# Design review: a minibinder for a Hevea brasiliensis TF-B3 domain-containing protein

The target was a TF-B3 domain-containing protein from the rubber tree, Hevea brasiliensis, possibly represented here by just one domain.

Target sequence: MNIPIQFAKEFLGLDDMLVNIHGTVGKKWIVHYVTRFSKDGVFKKAKFEKGWNVFVHENQLAKDDEVDFMLDVAANDDRVIFNTVITRFG

Starting minibinder, 71 residues: MSVLERLRRFSEETGIKAISLRARARDGSEGEAVALTVARPPGRSEEEVRALVASPNASDLPYEFEDEPPQ

Predicted starting complex, target first:
């Protein structure tokens, strides 16, 4: 899942890290935030990779469903936290 | 300085407590970002909040502002 470059640069940084994604019933997923740079060192891509497919499957996300990833900017934790709200299309 | 410490400092300095990235699921496991939502703190205008969360190079997503609830 691609993350907009400016959001990533501003709030998540340029280094790979683990993040926690929190669901609605206290369920938690660990997902890898990864970054990619061009040969010239330009920040090109930020995404959720490993663990993302497990989140999609376990939440039964279907095409056109929307997820609000609420970045907890005041968390007192060892890892970045996104709280999620899922809006089903159908 | 850690990402977590920068986030906490950002929240303390701006009063912003929530920023949401809205993504729409696509075919397979793919997702596409469609909006950035910011909870506007009391006492700050939308222009102020936009400036606090804008990067000089940010141009890709519409911003949506929600008023922070009084509680």
């Amino acid at each position: 899942m691609n993350i907009p470059i400016q959001f990533a640069k501003e709030f998540l940084g340029l280094d790979d890290m683990l993040v926690n994604i929190h669901g609605t019933v206290g369920k938690k997923w660990i997902v890898h935030y990864v970054t990619r740079f061009s040969k010239d060192g330009v920040f090109k891509k930020a995404k959720f990779e490993k663990g993302w497919n497990v989140f999609v499957h376990e939440n039964q996300l279907a095409k056109d469903d929307e997820v609000d990833f609420m970045l907890d900017v005041a968390a007192n934790d060892d890892r970045v936290i996104f709280n999620t709200v899922i809006t089903r299309f159908g | 300085m850690s990402v977590l410490e920068r986030l906490r400092r950002f929240s303390e300095e701006t009063g912003i407590k929530a920023i949401s990235l809205r993504a729409r699921a696509r075919d397979g496991s793919e997702g596409e970002a469609v909006a950035l939502t910011v909870a506007r703190p009391p006492g700050r205008s939308e222009e102020e909040v936009r400036a606090l969360v804008a990067s000089p190079n940010a141009s890709d997503l519409p911003y949506e502002f929600e008023d922070e609830p009084p509680q």

The site combined the edge of a target strand, D64 to L71, with a hydrophobic surface around P4, F7 and F11. The binder's first strand paired with that edge, while its helix covered target F11, L12, V73 and the D78 to V80 loop. All structures and outcomes here are model predictions, and real binding may differ.

Each candidate was made from the template, meaning the best design up to that point, and judged against it.

## 1. S29->A

Introducing S29->A left the predicted grip on the target essentially unchanged. This residue, in the binder's second strand, hydrogen-bonded to target W52 through its backbone, which alanine did equally well. The serine hydroxyl appeared dispensable, and the starting design remained the template.

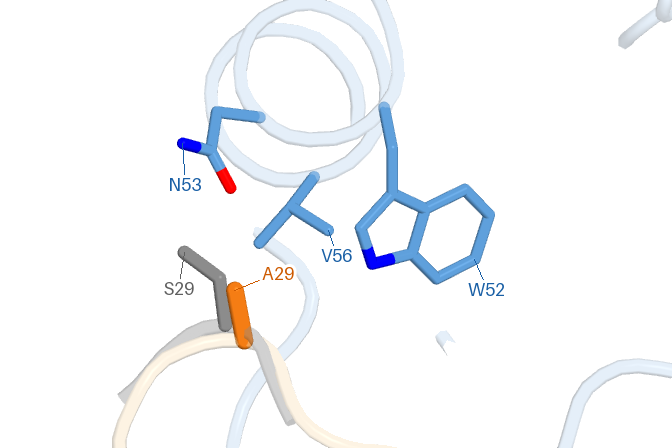
Close-up of S29->A with target W52, N53 and V56, showing the old side chain in gray, the new one in orange and target residues in blue. Dashes in these pictures mark polar contacts in a single prediction; the description keeps to bonds found in a majority of the models.

## 2. K17->V/S20->M

The pair K17->V/S20->M hurt predicted binding. Loop position 17 only grazed the target with either side chain. In the first strand, serine had rested against target M70, whereas methionine leaned on acidic D68, a less natural partner. Binder R26 also lost its salt bridge to target D64. Neither mutation could be blamed individually, and both were dropped.

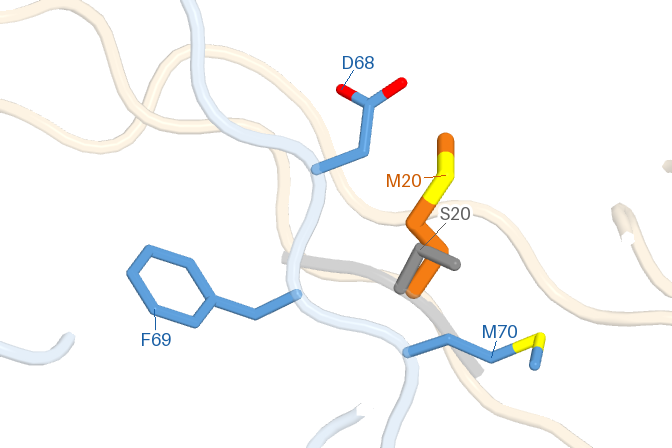
Close-up of S20->M with target D68, F69 and M70.

## 3. N57->S

For N57->S, computed affinity stayed about level with the template. The loop asparagine had only brushed target Q6, and serine made no lasting contact, so there was probably little to lose. The mutation was not kept.

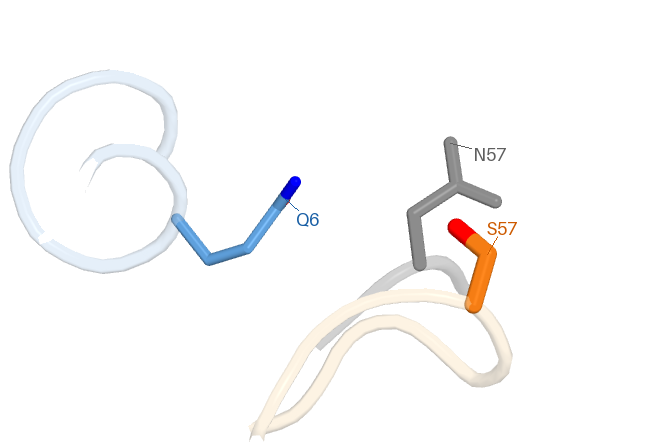
Close-up of N57->S with target Q6.

## 4. A58->L

The A58->L variant's modelled grip was about the same as before. In the binder's loop, leucine kept alanine's contact with target Q6 and extended to F11, while binder D27 stopped leaning on target K63. The added hydrophobic contact brought no net benefit, and the template stood.

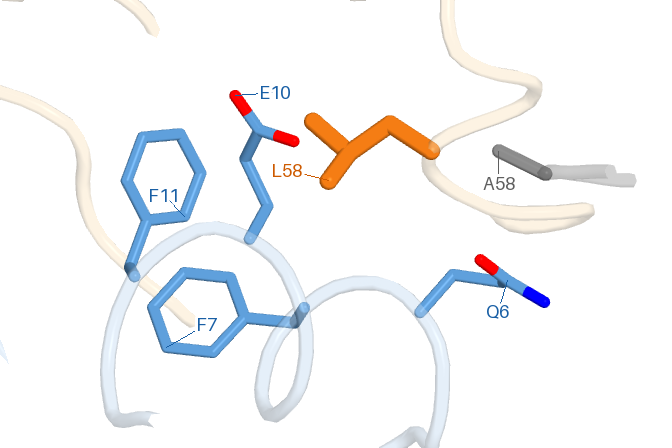
Close-up of A58->L with target Q6, F7, E10 and F11.

## 5. S29->F

Compared with the template, S29->F gave equivalent predicted binding. The backbone hydrogen bond to target W52 persisted, and the ring settled against target N53 and V56. With serine, alanine and phenylalanine performing alike, side-chain size seemed to matter little here. Serine stayed.

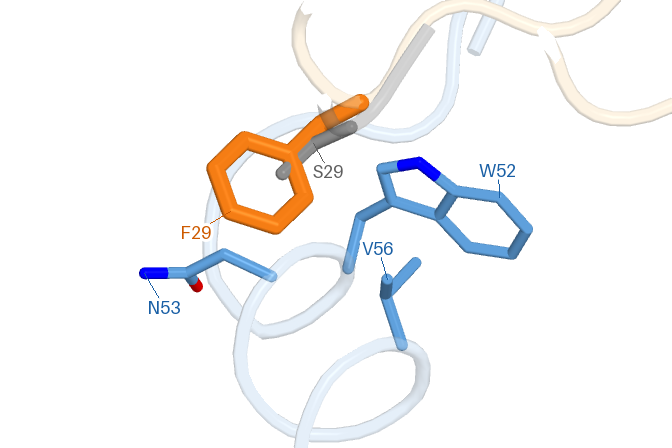
Close-up of S29->F with target W52, N53 and V56.

## 6. A25->I/A33->V

The binder carrying A25->I/A33->V was predicted to outperform the template. In the first strand, A25 had paired with the backbone of target D64 and D65 but otherwise touched only D65. Isoleucine kept that pairing and also reached target W52, L61, A62 and K63. In the second strand, V33 added target M1 to the existing P4 contact.

Both beta-branched residues suit strands, and both plausibly filled hydrophobic space that alanine had left open. Their separate contributions were unresolved, and the pair became the new template.

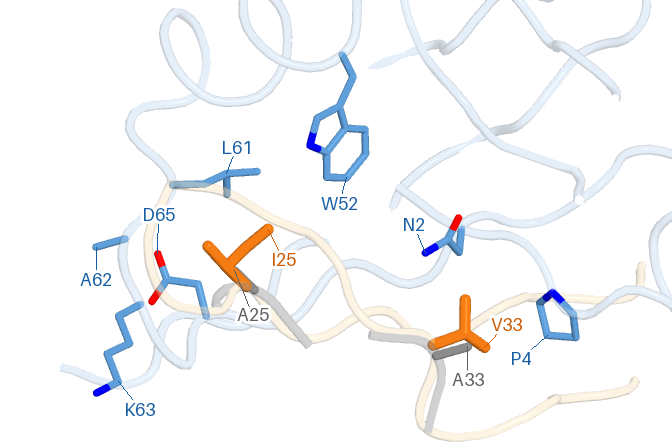
Close-up of A25->I/A33->V with target N2, P4, W52, L61, A62, K63 and D65.

## 7. L36->I

Adding L36->I improved the predicted grip. In that template, the second-strand leucine only skimmed target F7, whereas isoleucine sat against both P4 and F7. Binder Y63 also came into contact with target Q6. Since the two side chains are the same size, the gain probably came from shape and strand preference. I36 was carried forward.

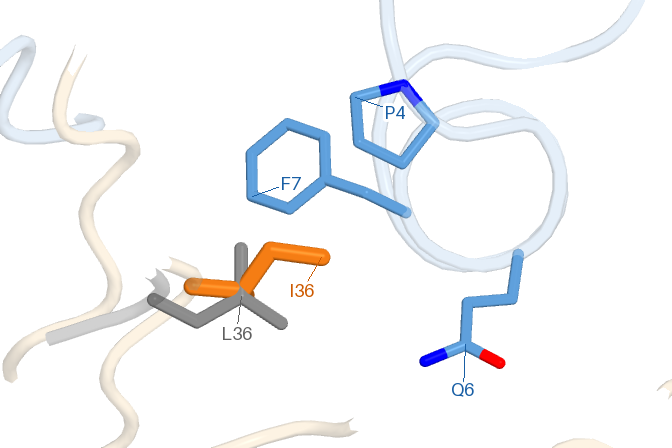
Close-up of L36->I with target P4, Q6 and F7.

## 8. D60->P

When evaluated, D60->P weakened predicted binding. The loop aspartate had lain against target I5 and Q6 and hydrogen-bonded to the Q6 backbone. Proline held none of these contacts. It lacks a polar side chain and restricts the backbone, and either property could have cost the loop its hold. D60 was retained.

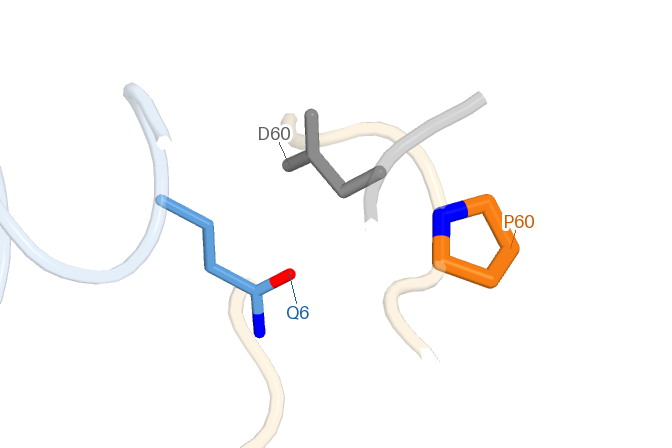
Close-up of D60->P with target Q6, with the old binder laid onto the new pose.

## 9. A35->S

With A35->S, computed affinity rose above the template's. Neither residue at this second-strand position made a stable contact with the target, so direct contacts did not explain the gain. Elsewhere, binder Y63 acquired a hydrogen bond to target E10, which may have reflected an indirect adjustment of the loop. S35 joined the template.

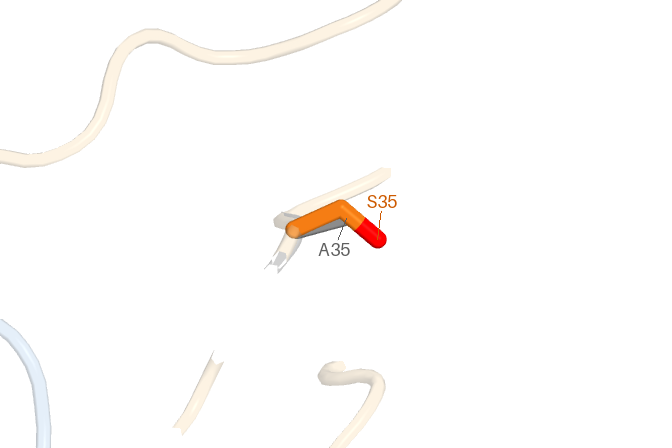
Close-up of A35->S, with no target residue near enough to be drawn.

## 10. G31->A

The G31->A variant was expected to hold the target about as tightly as before. The second-strand glycine had lightly touched target M1, N2 and W52, and alanine made firmer contact with M1 and W52. However, binder I25 lost its own contact with W52, suggesting that one interaction had been traded for another. Glycine stayed.

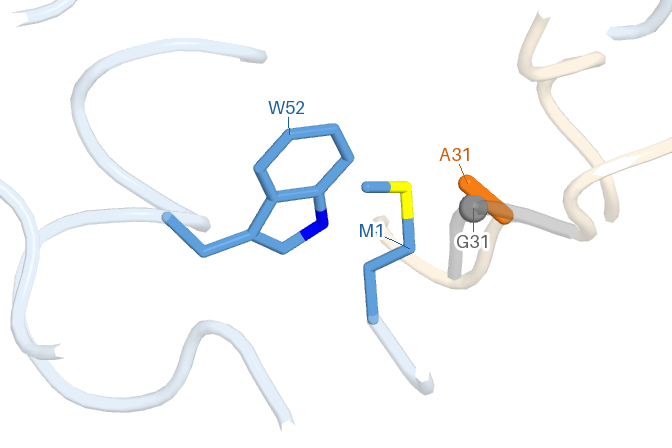
Close-up of G31->A with target M1 and W52.

## 11. S29->G/N57->L

Relative to the template, S29->G/N57->L produced far looser predicted binding. G29 kept the backbone bond to target W52 but lost the contact serine made with V56 in this template. L57 reached target F7 and F11, where asparagine had made no contact, while binder I36 lost P4 and F7 and binder A23 lost M1.

Leucine may have displaced better packing, or glycine may have loosened the strand. Earlier substitutions at both positions had been tolerated, but these two were not tested separately. Neither was kept.

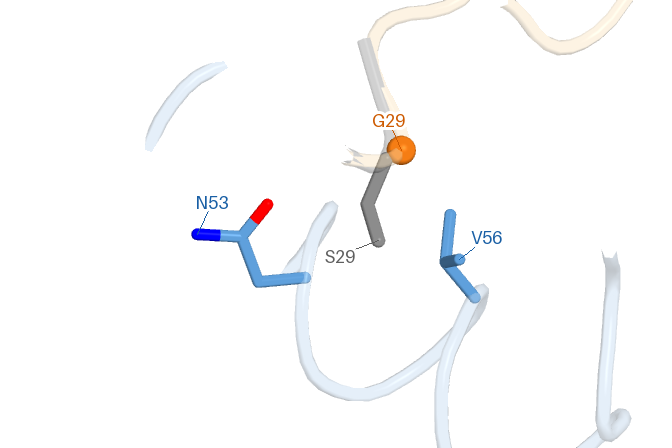
Close-up of S29->G with target N53 and V56.

## 12. I19->T

The binder with I19->T fell far short of the template in predicted binding. This first-strand isoleucine had covered target F7 and F11. Threonine preserved the F11 contact and the backbone pairing with target L71, but lost F7. The hydrogen bonds from binder R8 to target V73 and from binder Y63 to target E10 also disappeared.

Because threonine is also beta-branched, the likely problem was a smaller, polar side chain on an aromatic surface. I19 was retained.

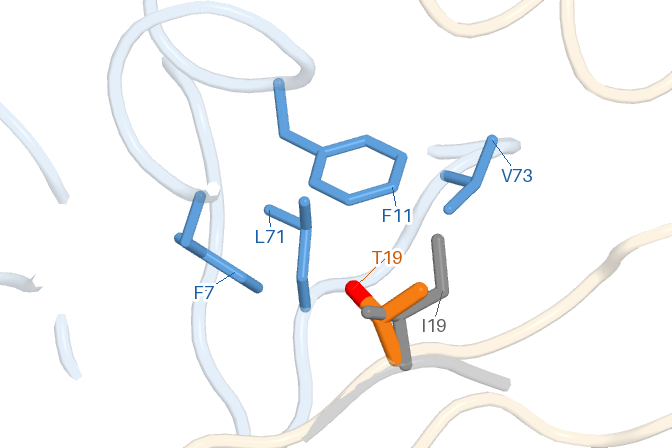
Close-up of I19->T with target F7, F11, L71 and V73.

## 13. A54->L

Placing A54->L on the template loosened its modelled grip. The loop alanine had nestled against target Q6 and made a backbone hydrogen bond to target E10, whereas leucine merely brushed Q6. Binder D60 and Y63 lost their hydrogen bonds to Q6 and E10, and binder R22 lost its salt bridge to target E66. The extra bulk probably kept the loop from seating, and alanine stayed.

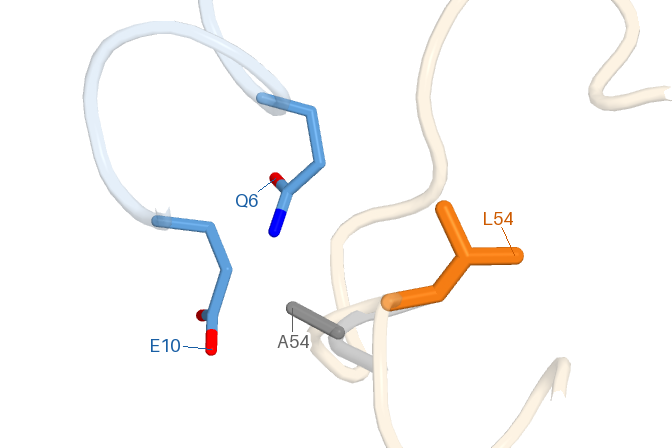
Close-up of A54->L with target Q6 and E10.

## 14. Y63->M

The mutation Y63->M was predicted to hurt binding. Methionine could not replace the loop tyrosine's hydrogen bond to target E10 and found no other lasting contact. Binder I36 also came away from target P4 and F7, suggesting that tyrosine helped organize the nearby packing. Y63 was retained.

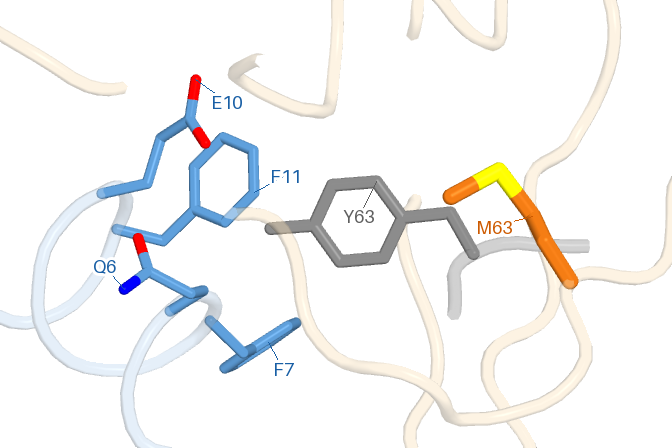
Close-up of Y63->M with target Q6, F7, E10 and F11.

## 15. I25->A/D60->F

For I25->A/D60->F, computed affinity dropped far below the template's. Alanine kept the backbone pairing with target D64 and D65 but gave up the packing against W52, L61, A62, K63 and D65. In the loop, F60 lost the hydrogen bond to target Q6 and hardly touched it. Both losses agreed with earlier candidates, although their shares of the decline were unknown. The template stood.

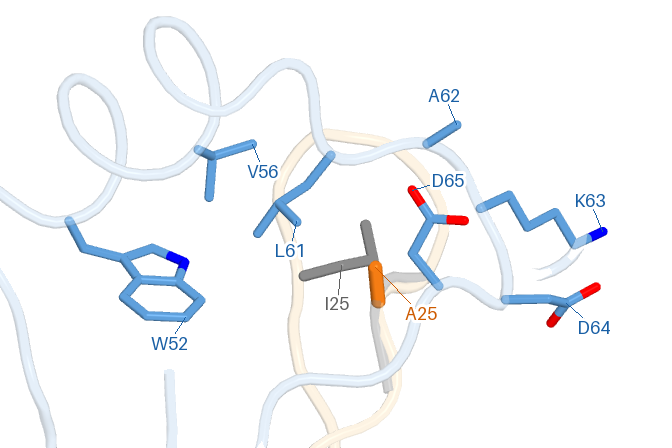
Close-up of I25->A with target W52, V56, L61, A62, K63, D64 and D65.

## 16. D27->W

The D27->W variant's predicted grip was neither clearly tighter nor looser. At the end of the first strand, tryptophan gave up the salt bridge to target K63 but still lay against that lysine. Either the ion pair contributed little or aromatic packing compensated for it. Aspartate stayed.

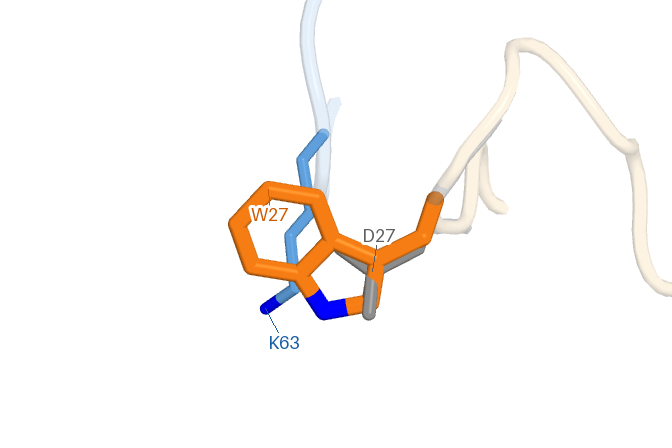
Close-up of D27->W with target K63.

## 17. R24->N/G31->V

Against the template, R24->N/G31->V gave looser predicted binding. The first-strand arginine had lain along target D64 and E66 and formed a salt bridge with E66. The shorter, neutral asparagine only grazed D65 and E66, and binder R22 lost its E66 bridge too. V31 contacted target M1 and W52 much as alanine had, while binder A23 lost M1. Lost charge pairing was a plausible cause, though crowding by valine could not be excluded. Both were dropped.

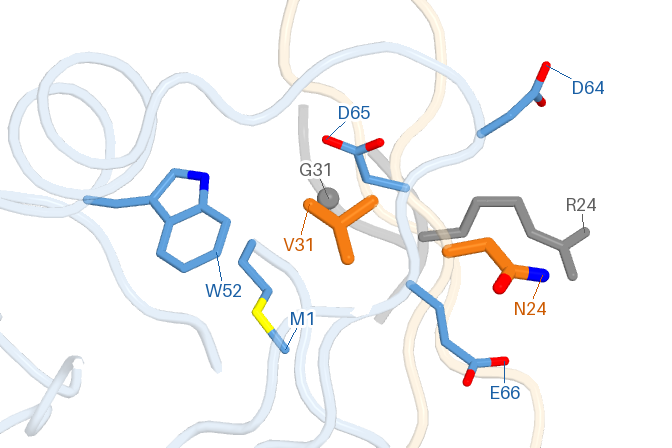
Close-up of R24->N/G31->V with target M1, W52, D64, D65 and E66.

## 18. R24->S/I36->K

The binder bearing R24->S/I36->K underperformed the template in predicted binding. Serine only skimmed target D64, D65 and E66, and the salt bridges from binder positions 22 and 24 to E66 were again lost. K36 kept target P4 but lost F7, putting a charge near a hydrophobic surface, and the bond from binder Y63 to target E10 disappeared. Either mutation could have accounted for the decline, and neither was kept.

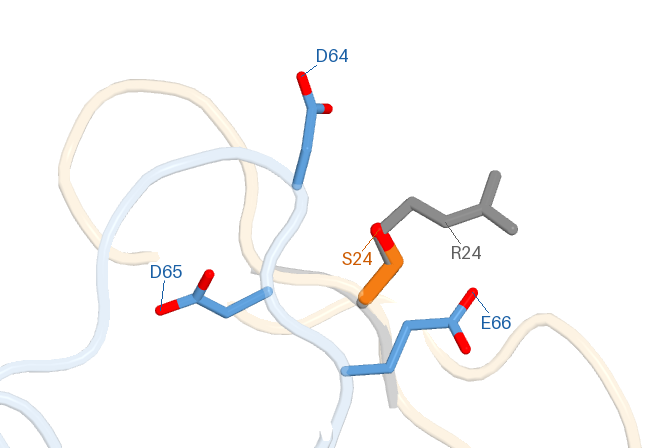
Close-up of R24->S with target D64, D65 and E66.

## The final design and what the target favors

The best design was the template established by candidate 9, carrying A25->I/A33->V/A35->S/L36->I. It was predicted to bind far better than the starting design, with a confidently modelled interface.

Final sequence: MSVLERLRRFSEETGIKAISLRARIRDGSEGEVVSITVARPPGRSEEEVRALVASPNASDLPYEFEDEPPQ

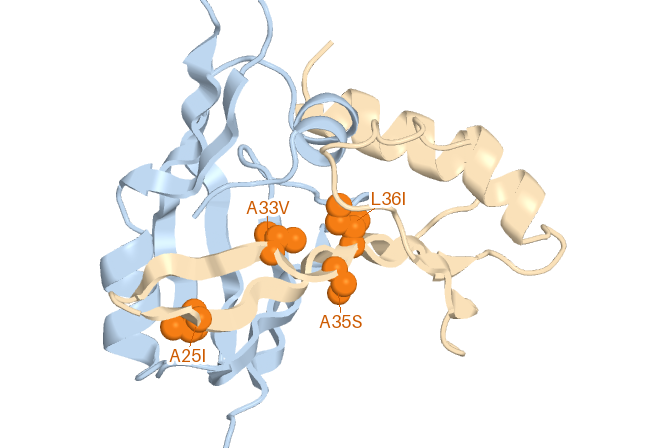
The whole final complex, with the target in pale blue, the binder in pale orange and side chains that differ from the start as orange spheres.

The predictions favored a binder strand paired with the target's D64 to L71 edge through positions 19, 21, 23 and 25, with branched hydrophobic side chains nearby. Binder I19 on target F7 and F11, and I36 on target P4 and F7, had direct support from single mutations. Binder I25 beside target W52 and L61, and V33 on target M1 and P4, were favored as a pair. The helix contacts from binder V3, L4, L7, R8, F10 and S11 persisted but were never varied.

Among polar contacts, the models favored keeping binder R22 and R24 opposite the acidic strand, although R22 was never mutated and R24 never alone. In the loop, they favored a small A54, D60 bonded to the target Q6 backbone, and Y63 bonded to target E10, perhaps helped indirectly by binder S35.

The predictions argued against threonine at binder position 19, bulk at 54, and removing the hydrogen-bonding side chains at 60 or 63. Larger side chains tried singly at 27, 29, 31 and 58 were tolerated without benefit, so added contact alone was not enough to improve predicted binding.